The target is a DUF228 domain-containing protein from Borreliella.

Target sequence: MGYPYKRGVKRVIQEAQDNQNHYEPHVEAGGGEDLYGICIDIDEFSKTATIVPITNNFEGYLVAKDSTVKTKDKLVFNKDGALEKVTGTPNKATINATALSDAKQISNEVYLVKVAVFGNKAMSRN

Starting binder: SFELLRFLRNPRIAANVLRAARRLRPGEEVLLIVGNWVIVVENRDGEIEQEALPFEEFERRRHQ

In silico complex, binder last:
């Protein structure tokens, strides 16, 4: 199961006949077309995941894929829910976030970057 | 709602809701996913509104 803390998340949907997965949190780390929101907190004792929906803006620290993310980079959530820098031709790419800092390694294999995340829905905020 | 009060009896969930509410700016919301339920916490023009509902009902309302 992808642990979603400080990552983009996808909704985990199980059919009624699959009772083994029904008691787990309904989100996992994820991105791309499956992006549902951003997990900003997990409480393991109450099994509560706190999610900022993709329709809202967000500013804060989230997991980056690696140290290559630099301030002002345009970012997407990858399939593991980590932010990675957009490469290639971005005119048709969905941009999820802009880096507000360089990515910094905070522990073995874990990088954080401060970002501004845009609501990706077509709906107006006005 | 009755269901919101039932969740808030759990002090960990109540603390999580309060922490989520504290960070919201006007127009922002967060969702606390607890099993098949969602607690929606939203800041509407400086007032925090809270509601607990089944996740499937929440999704249905938001896709209309």
């Amino acid at each position: 199961m992808g642990y979603p803390y400080k990552r983009g998340v996808k909704r985990v949907i199980q059919e009624a006949q699959d009772n083994q997965n029904h008691y787990e949190p309904h989100v996992e780390a994820g991105g791309g077309e499956d992006l549902y929101g951003i997990c900003i907190d997990i409480d393991e004792f109450s099994k509560t995941a706190t999610i900022v929906p993709i329709t809202n803006n967000f500013e804060g620290y989230l997991v980056a894929k690696d140290s290559t993310v630099k301030t002002k980079d345009k970012l997407v959530f990858n399939k593991d829910g980590a932010l990675e820098k957009v490469t290639g031709t971005p005119n048709k790419a969905t941009i999820n976030a802009t880096a507000l800092s360089d990515a910094k390694q905070i522990s073995n294999e874990v990088y954080l970057v401060k970002v501004a995340v845009f609501g990706n829905k077509a709906m107006s905020r006005n | 709602s009755f269901e919101l009060l039932r969740f808030l009896r759990n002090p960990r969930i109540a603390a999580n809701v309060l922490r989520a509410a504290r960070r919201l700016r006007p127009g922002e919301e967060v969702l606390l996913i607890v099993g098949n339920w969602v607690i929606v916490v939203e800041n509407r023009d400086g007032e925090i509104e809270q509601e607990a509902l089944p996740f499937e009902e929440f999704e249905r309302r938001r896709h209309q």

All structures and effects on binding described here were computed predictions, not measurements.

## Mutant 1: E29D+E56R

E29, on the binder's first strand, lay against target P53 and made a backbone hydrogen bond to N56. Binder E56, in the third helix, had no lasting target contact.

After E29D+E56R, the binder showed a predicted gain in affinity and became the working design. D29 left P53 but kept the backbone bond and added another hydrogen bond to N56. The shorter side chain may have suited that polar neighbor, although R56, which made no steady contact, was not tested separately.

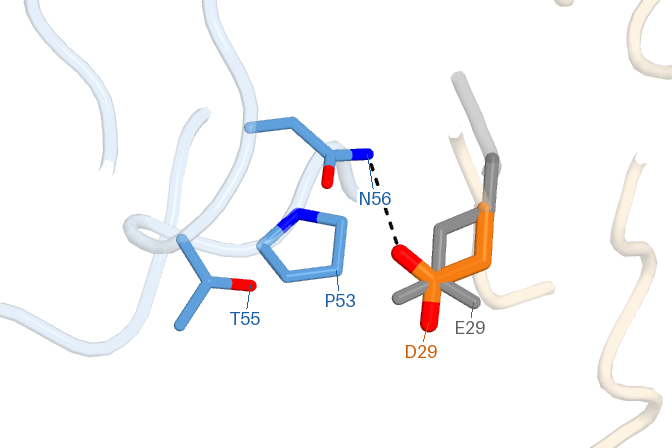
E29D beside target P53, T55 and N56, with the old side chain in gray, the new one in orange and target residues in blue. Here and below, any dashes link polar atoms that lie close in one sampled model; only those that persist from model to model count as bonds in the text.

## Mutant 2: R23Q+I33V+F58Y

R23, in the binder's second helix, touched target I40 and F58. Strand residue I33 packed against target V27 and I51, while the binder's own F58 only grazed target Y36.

Taking on these changes brought a large loss of predicted binding. V33 kept its backbone pairing with target A49 but lost the packing, Q23 made no steady contact, and Y58 stayed marginal. Valine may have been too short to reach the hydrophobic patch, though its effect was not isolated.

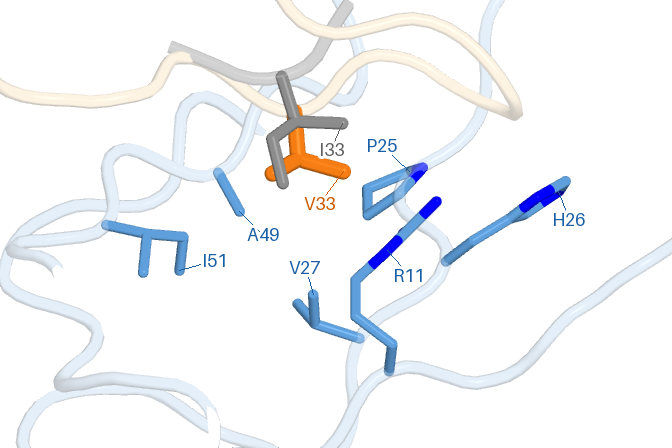
I33V near target V27, A49 and I51.

## Mutant 3: V34T

V34, on the binder's first strand, rested against target T48.

The change seemed to hurt predicted binding. T34 touched the same residue, so the contacts did not explain the drop. Threonine is about the size of valine but trades a methyl for a hydroxyl, which may have been costly to bury without a partner.

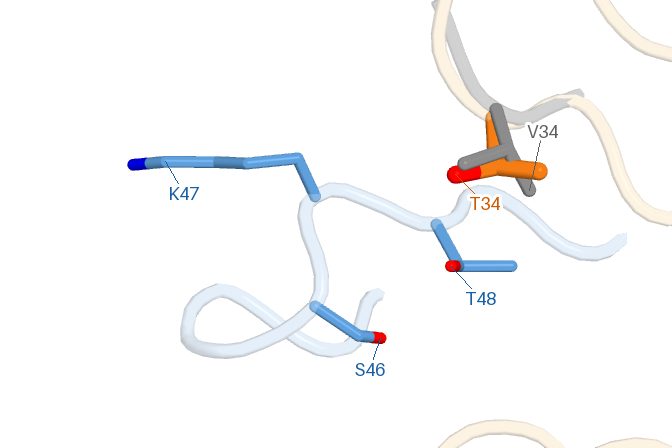
V34T beside target S46, K47 and T48.

## Mutant 4: L31F

Binder L31 paired its strand backbone with target I51 and laid its side chain against Y36 and P53.

After L31F, predicted affinity was about level with the working design, and the change was not kept. F31 retained those contacts and also packed against I51. Binder V30 and L32 reached target I51 and T50, respectively, while binder F55 left Y36. The ring apparently fitted without offering a net advantage.

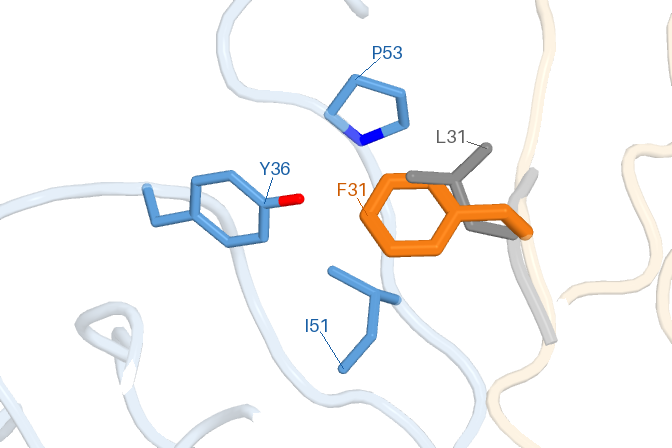
L31F among target Y36, I51 and P53.

## Mutant 5: L31F+E59R+H63W

L31F returned with two changes near the binder's C-terminus. Binder E59 had touched target R11 and Y36 and hydrogen-bonded to the latter, while binder H63, in the tail, had no steady partner.

The result was an improvement in predicted binding, and all three changes entered the working design. W63 packed against target R11, V27 and Y36, with a hydrogen bond to Y36 and a backbone one to R11. Binder R59 and F55 no longer touched that patch, and F31 kept leucine's contacts.

Since L31F alone had been neutral, tryptophan was the likeliest contributor: its broad ring can both cover a surface and donate a hydrogen bond. A role for E59R could not be excluded.

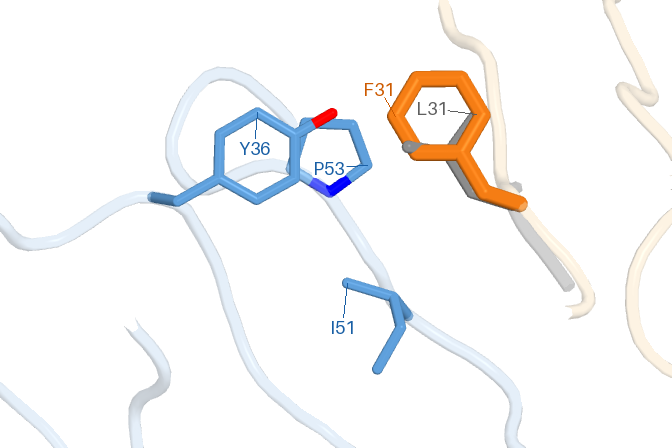
L31F with target Y36, I51 and P53.

## Mutant 6: N16H+L24Q+Q64S

N16, in the binder's second helix, hydrogen-bonded to target D43 and S46. Binder loop residues L24 and Q64 only brushed target N56 and R11, respectively.

These changes seemed to hurt predicted binding badly. H16 bonded to target D41 and D43 and touched T48, but gave up S46. Both loop contacts faded, and binder G35 lost its backbone bond to target H26. The bulkier histidine may have shifted the fit, though the loop changes could also have mattered.

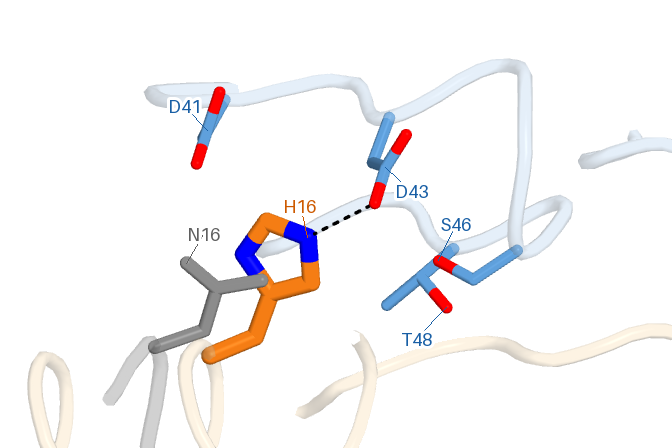
N16H among target D41, D43, S46 and T48.

## Mutant 7: R12K+L24K+R25E

R12, in the binder's second helix, formed a salt bridge with target D43 and leaned on F45. In the following loop, L24 grazed target N56 and R25 touched target N57.

After these changes, predicted affinity fell far below that of the working design. The binder could not be placed reliably, so there were no new contacts to interpret. Losing arginine's flat, charged tip at position 12 or reversing the charge at 25 were both plausible causes.

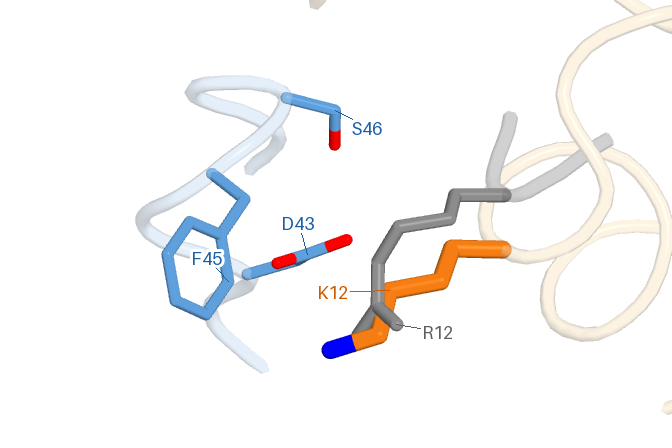
R12K near target D43, F45 and S46.

## Mutant 8: E28S+I33W

On the binder's strand, E28 lay against target N56 and hydrogen-bonded to the backbone of N57. Binder I33 now nestled against target Y3, H26 and I51.

Adopting the pair gave a large loss of modelled binding. S28 hardly reached N56, and W33 exchanged Y3 for target P25. Binder R25 lost its contact with N57, and G35 its bond to H26. Serine was probably too short for its job, and tryptophan may have been too bulky for its site.

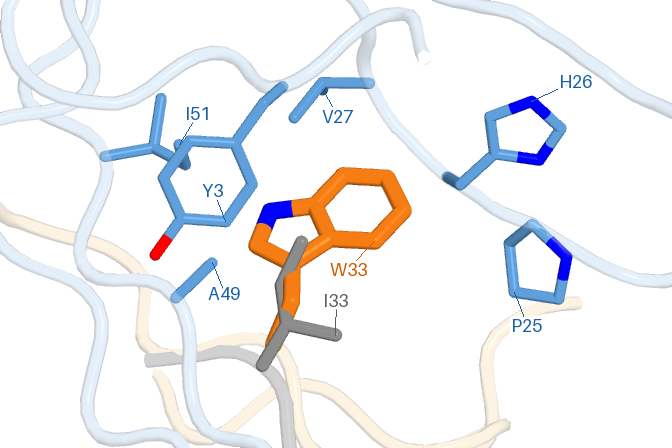
I33W among target Y3, P25, H26 and I51.

## Mutant 9: I13P+I33L

I13, in the binder's second helix, touched target S46, and binder I33 sat against target Y3, H26 and I51.

The pair seemed to hurt predicted binding severely. P13 still touched S46, while L33 kept I51 but traded Y3 and H26 for target V27. Leucine branches differently from isoleucine and favors strands less, and proline can strain a helix, so either could have been responsible.

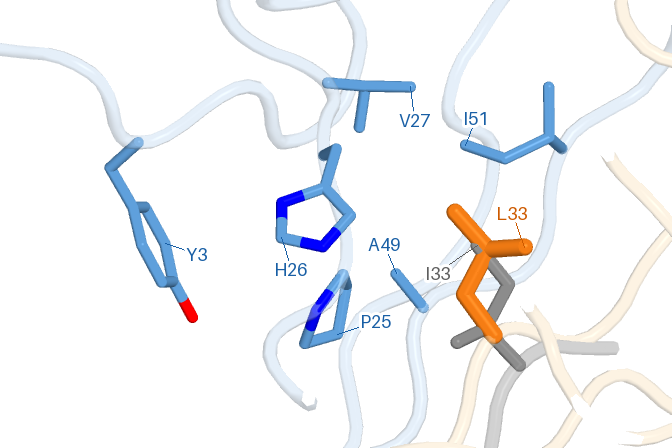
I33L near target Y3, H26, V27 and I51.

## Mutant 10: N16F+D29Y

Binder N16 supplied hydrogen bonds to target D43 and S46, and binder D29 had a backbone bond to target N56.

With both made aromatic, the binder showed a steep drop in predicted affinity. Y29 kept the backbone bond and reached target P53. F16 touched target T50 but made neither of asparagine's bonds, and binder R19 lost its salt bridge to target D41. The added packing apparently could not replace those polar interactions.

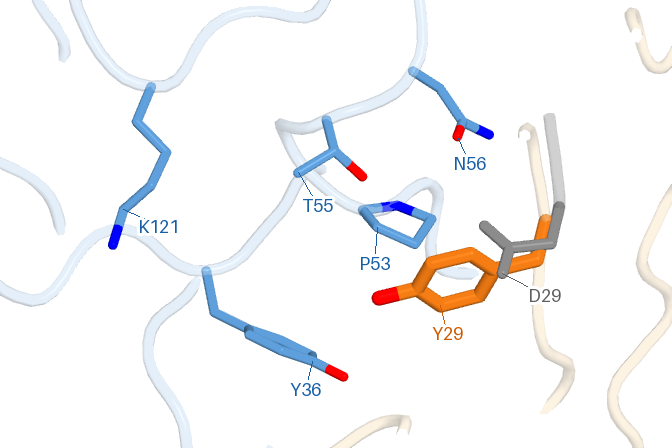
D29Y near target Y36, P53 and N56.

## Mutant 11: E28L

Binder E28 rested on target N56 while accepting a hydrogen bond from the backbone of N57.

This single change produced a large loss of predicted binding. L28 still packed against N56, but its hydrocarbon side chain could not form the bond, and binder R25 also lost contact with N57. That suggested this position needed a polar tip as well as bulk.

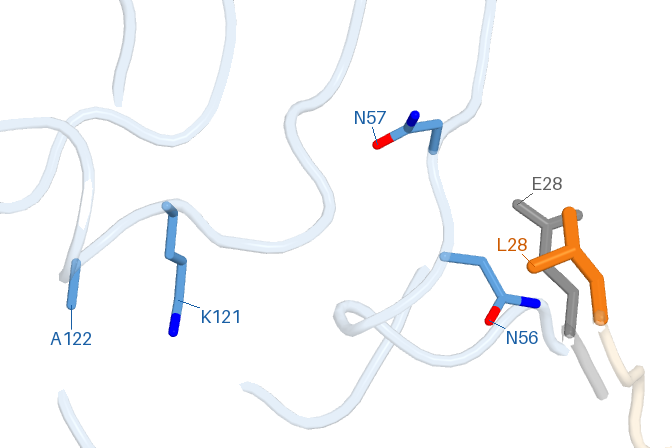
E28L beside target N56, N57, K121 and A122.

## Mutant 12: R12H+F31I+W63H

Binder R12 engaged target D43 and F45, F31 covered target Y36 and P53, and W63 spanned target R11, V27 and Y36.

The combination seemed to do major harm to predicted binding. H12 kept F45 but lost the salt bridge, I31 shifted its packing from P53 to target I51, and H63 made no lasting contact. Removing both the salt bridge and the tryptophan probably explained much of the fall, in unknown proportions.

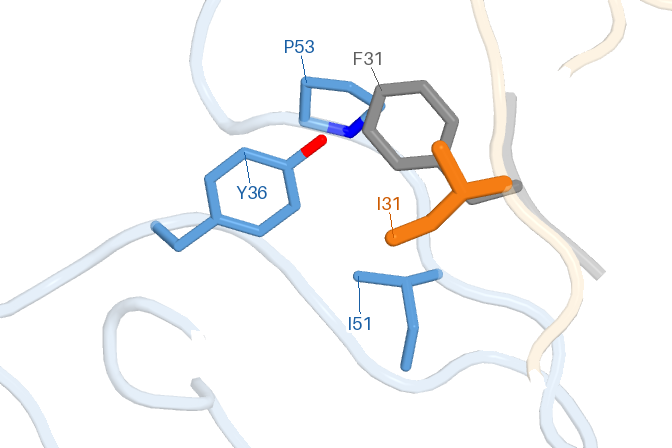
F31I among target Y36, I51 and P53.

## Mutant 13: D29M+L32T+F55K

On the binder's strand, D29 had its backbone bond to target N56 and L32 touched target T48. F55, in the binder's third helix, lay against target H26.

After these changes, expected affinity was far lower. New contacts did appear: M29 reached target P53, T32 hydrogen-bonded to target T50, and K55 moved to target E24 and P25. However, binder N16 lost its bond to target D43, and binder I33 and R25 left target H26 and N57. The gains may have come at the expense of more useful interactions.

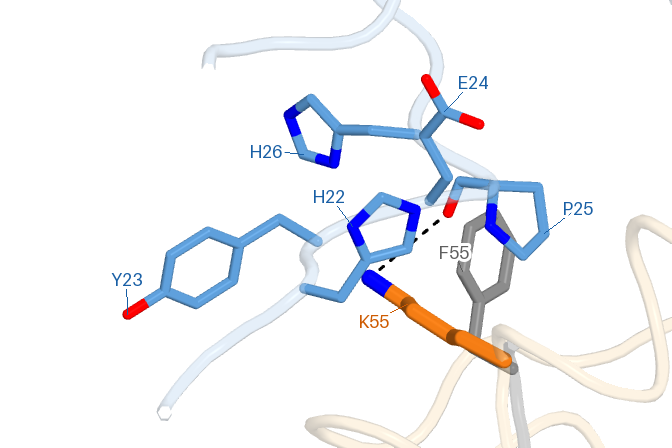
F55K beside target E24, P25 and H26.

## Mutant 14: L32Y+N36V+F55Y

Binder L32 touched target T48. Binder N36 and F55 both met target H26, the first by a hydrogen bond from a loop and the second by packing.

The result was a large loss of predicted binding, with no trustworthy bound arrangement. Valine's side chain cannot replace asparagine's hydrogen bond, and the tyrosines may have crowded their sites, but the cause remained unresolved.

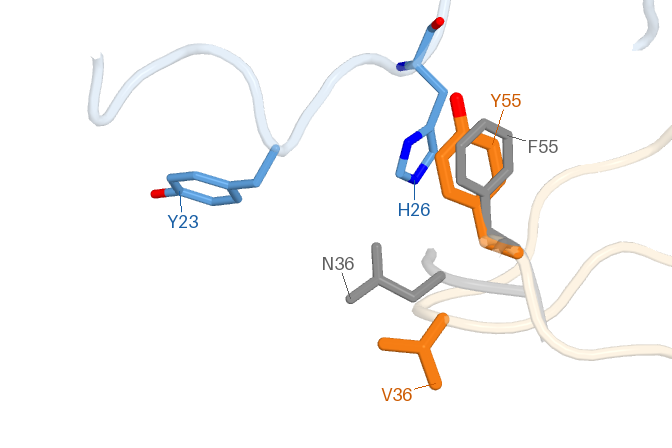
N36V and F55Y laid onto the working design's pose, near target Y23 and H26.

## Mutant 15: E28S

This mutant changed only binder E28, the partner of target N56 and the N57 backbone.

E28S seemed to hurt predicted binding. Serine lost the N57 bond and only skimmed N56, and binder R25 again left N57. Binder D29 regained a hydrogen bond to N56, evidently without making up the difference. As with leucine, the missing bond to N57 was a likely cause. The drop was milder than with E28S+I33W, suggesting that I33W had done additional harm.

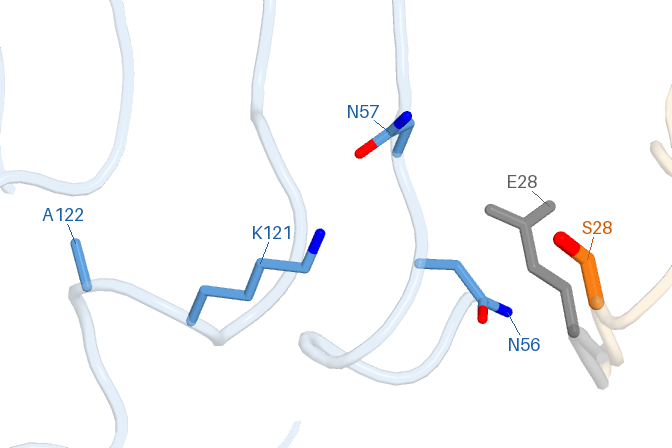
E28S near target N56, N57, K121 and A122.

## Mutant 16: R23Y

R23, at the end of the binder's second helix, packed against target I40 and F58.

After R23Y, the binder showed a predicted gain in affinity, and the change was kept. Y23 had no steady target contact, so the contacts did not explain the gain. Arginine's packing was apparently dispensable, which made its loss a less likely explanation for the outcome of R23Q+I33V+F58Y.

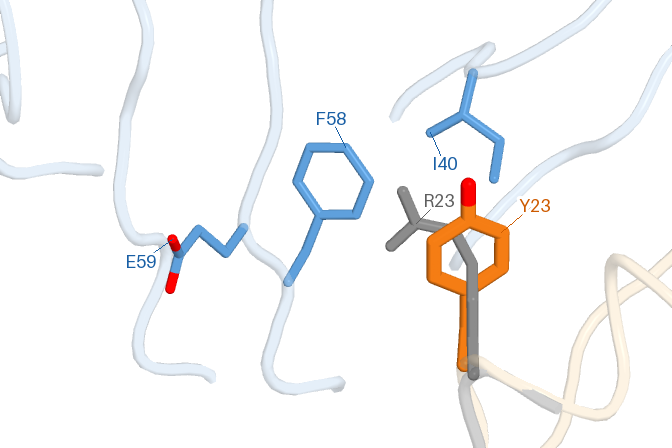
R23Y near target I40, F58 and E59.

## The final design

The best design carried R23Y+E29D+L31F+E56R+E59R+H63W. It was predicted to bind far better than the starting binder, and its interface was modelled with confidence.

Final sequence: SFELLRFLRNPRIAANVLRAARYLRPGEDVFLIVGNWVIVVENRDGEIEQEALPFREFRRRRWQ

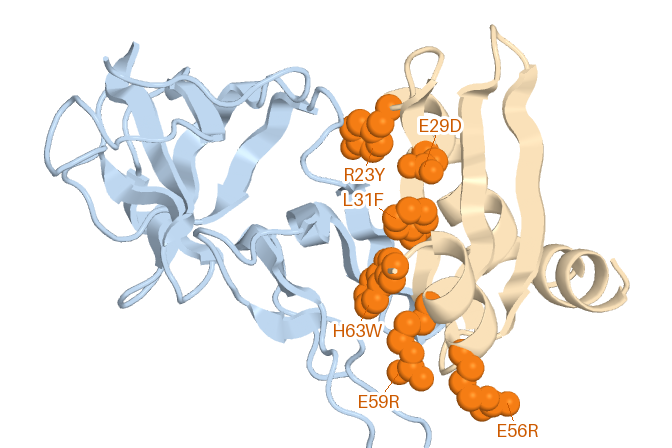
The final complex, with the target in pale blue, the binder in pale orange and side chains that differ from the start as orange spheres.

## What this target wants

The predictions favored a binder strand, residues 28 to 34, whose backbone paired with target A49 and I51. Along it, they preferred glutamate at 28 to reach the target's N57 backbone, phenylalanine or leucine at 31 against target Y36 and P53, isoleucine at 33, and hydrophobic L32 and V34 against target T48.

Around that strand, the favored binder met target D43 with R12 and N16, target H26 with G35, N36 and F55, and the target's R11, V27 and Y36 patch with tryptophan at 63. Tyrosine was preferred to arginine at 23, for unclear reasons.

The clearest things to avoid were a short or nonpolar side chain at 28 and threonine at 34. Reshaping I33, putting rings at 16 or replacing R12 also accompanied large predicted losses, though only in combined mutants. Extra contacts tended not to pay when existing hydrogen bonds were lost along the way.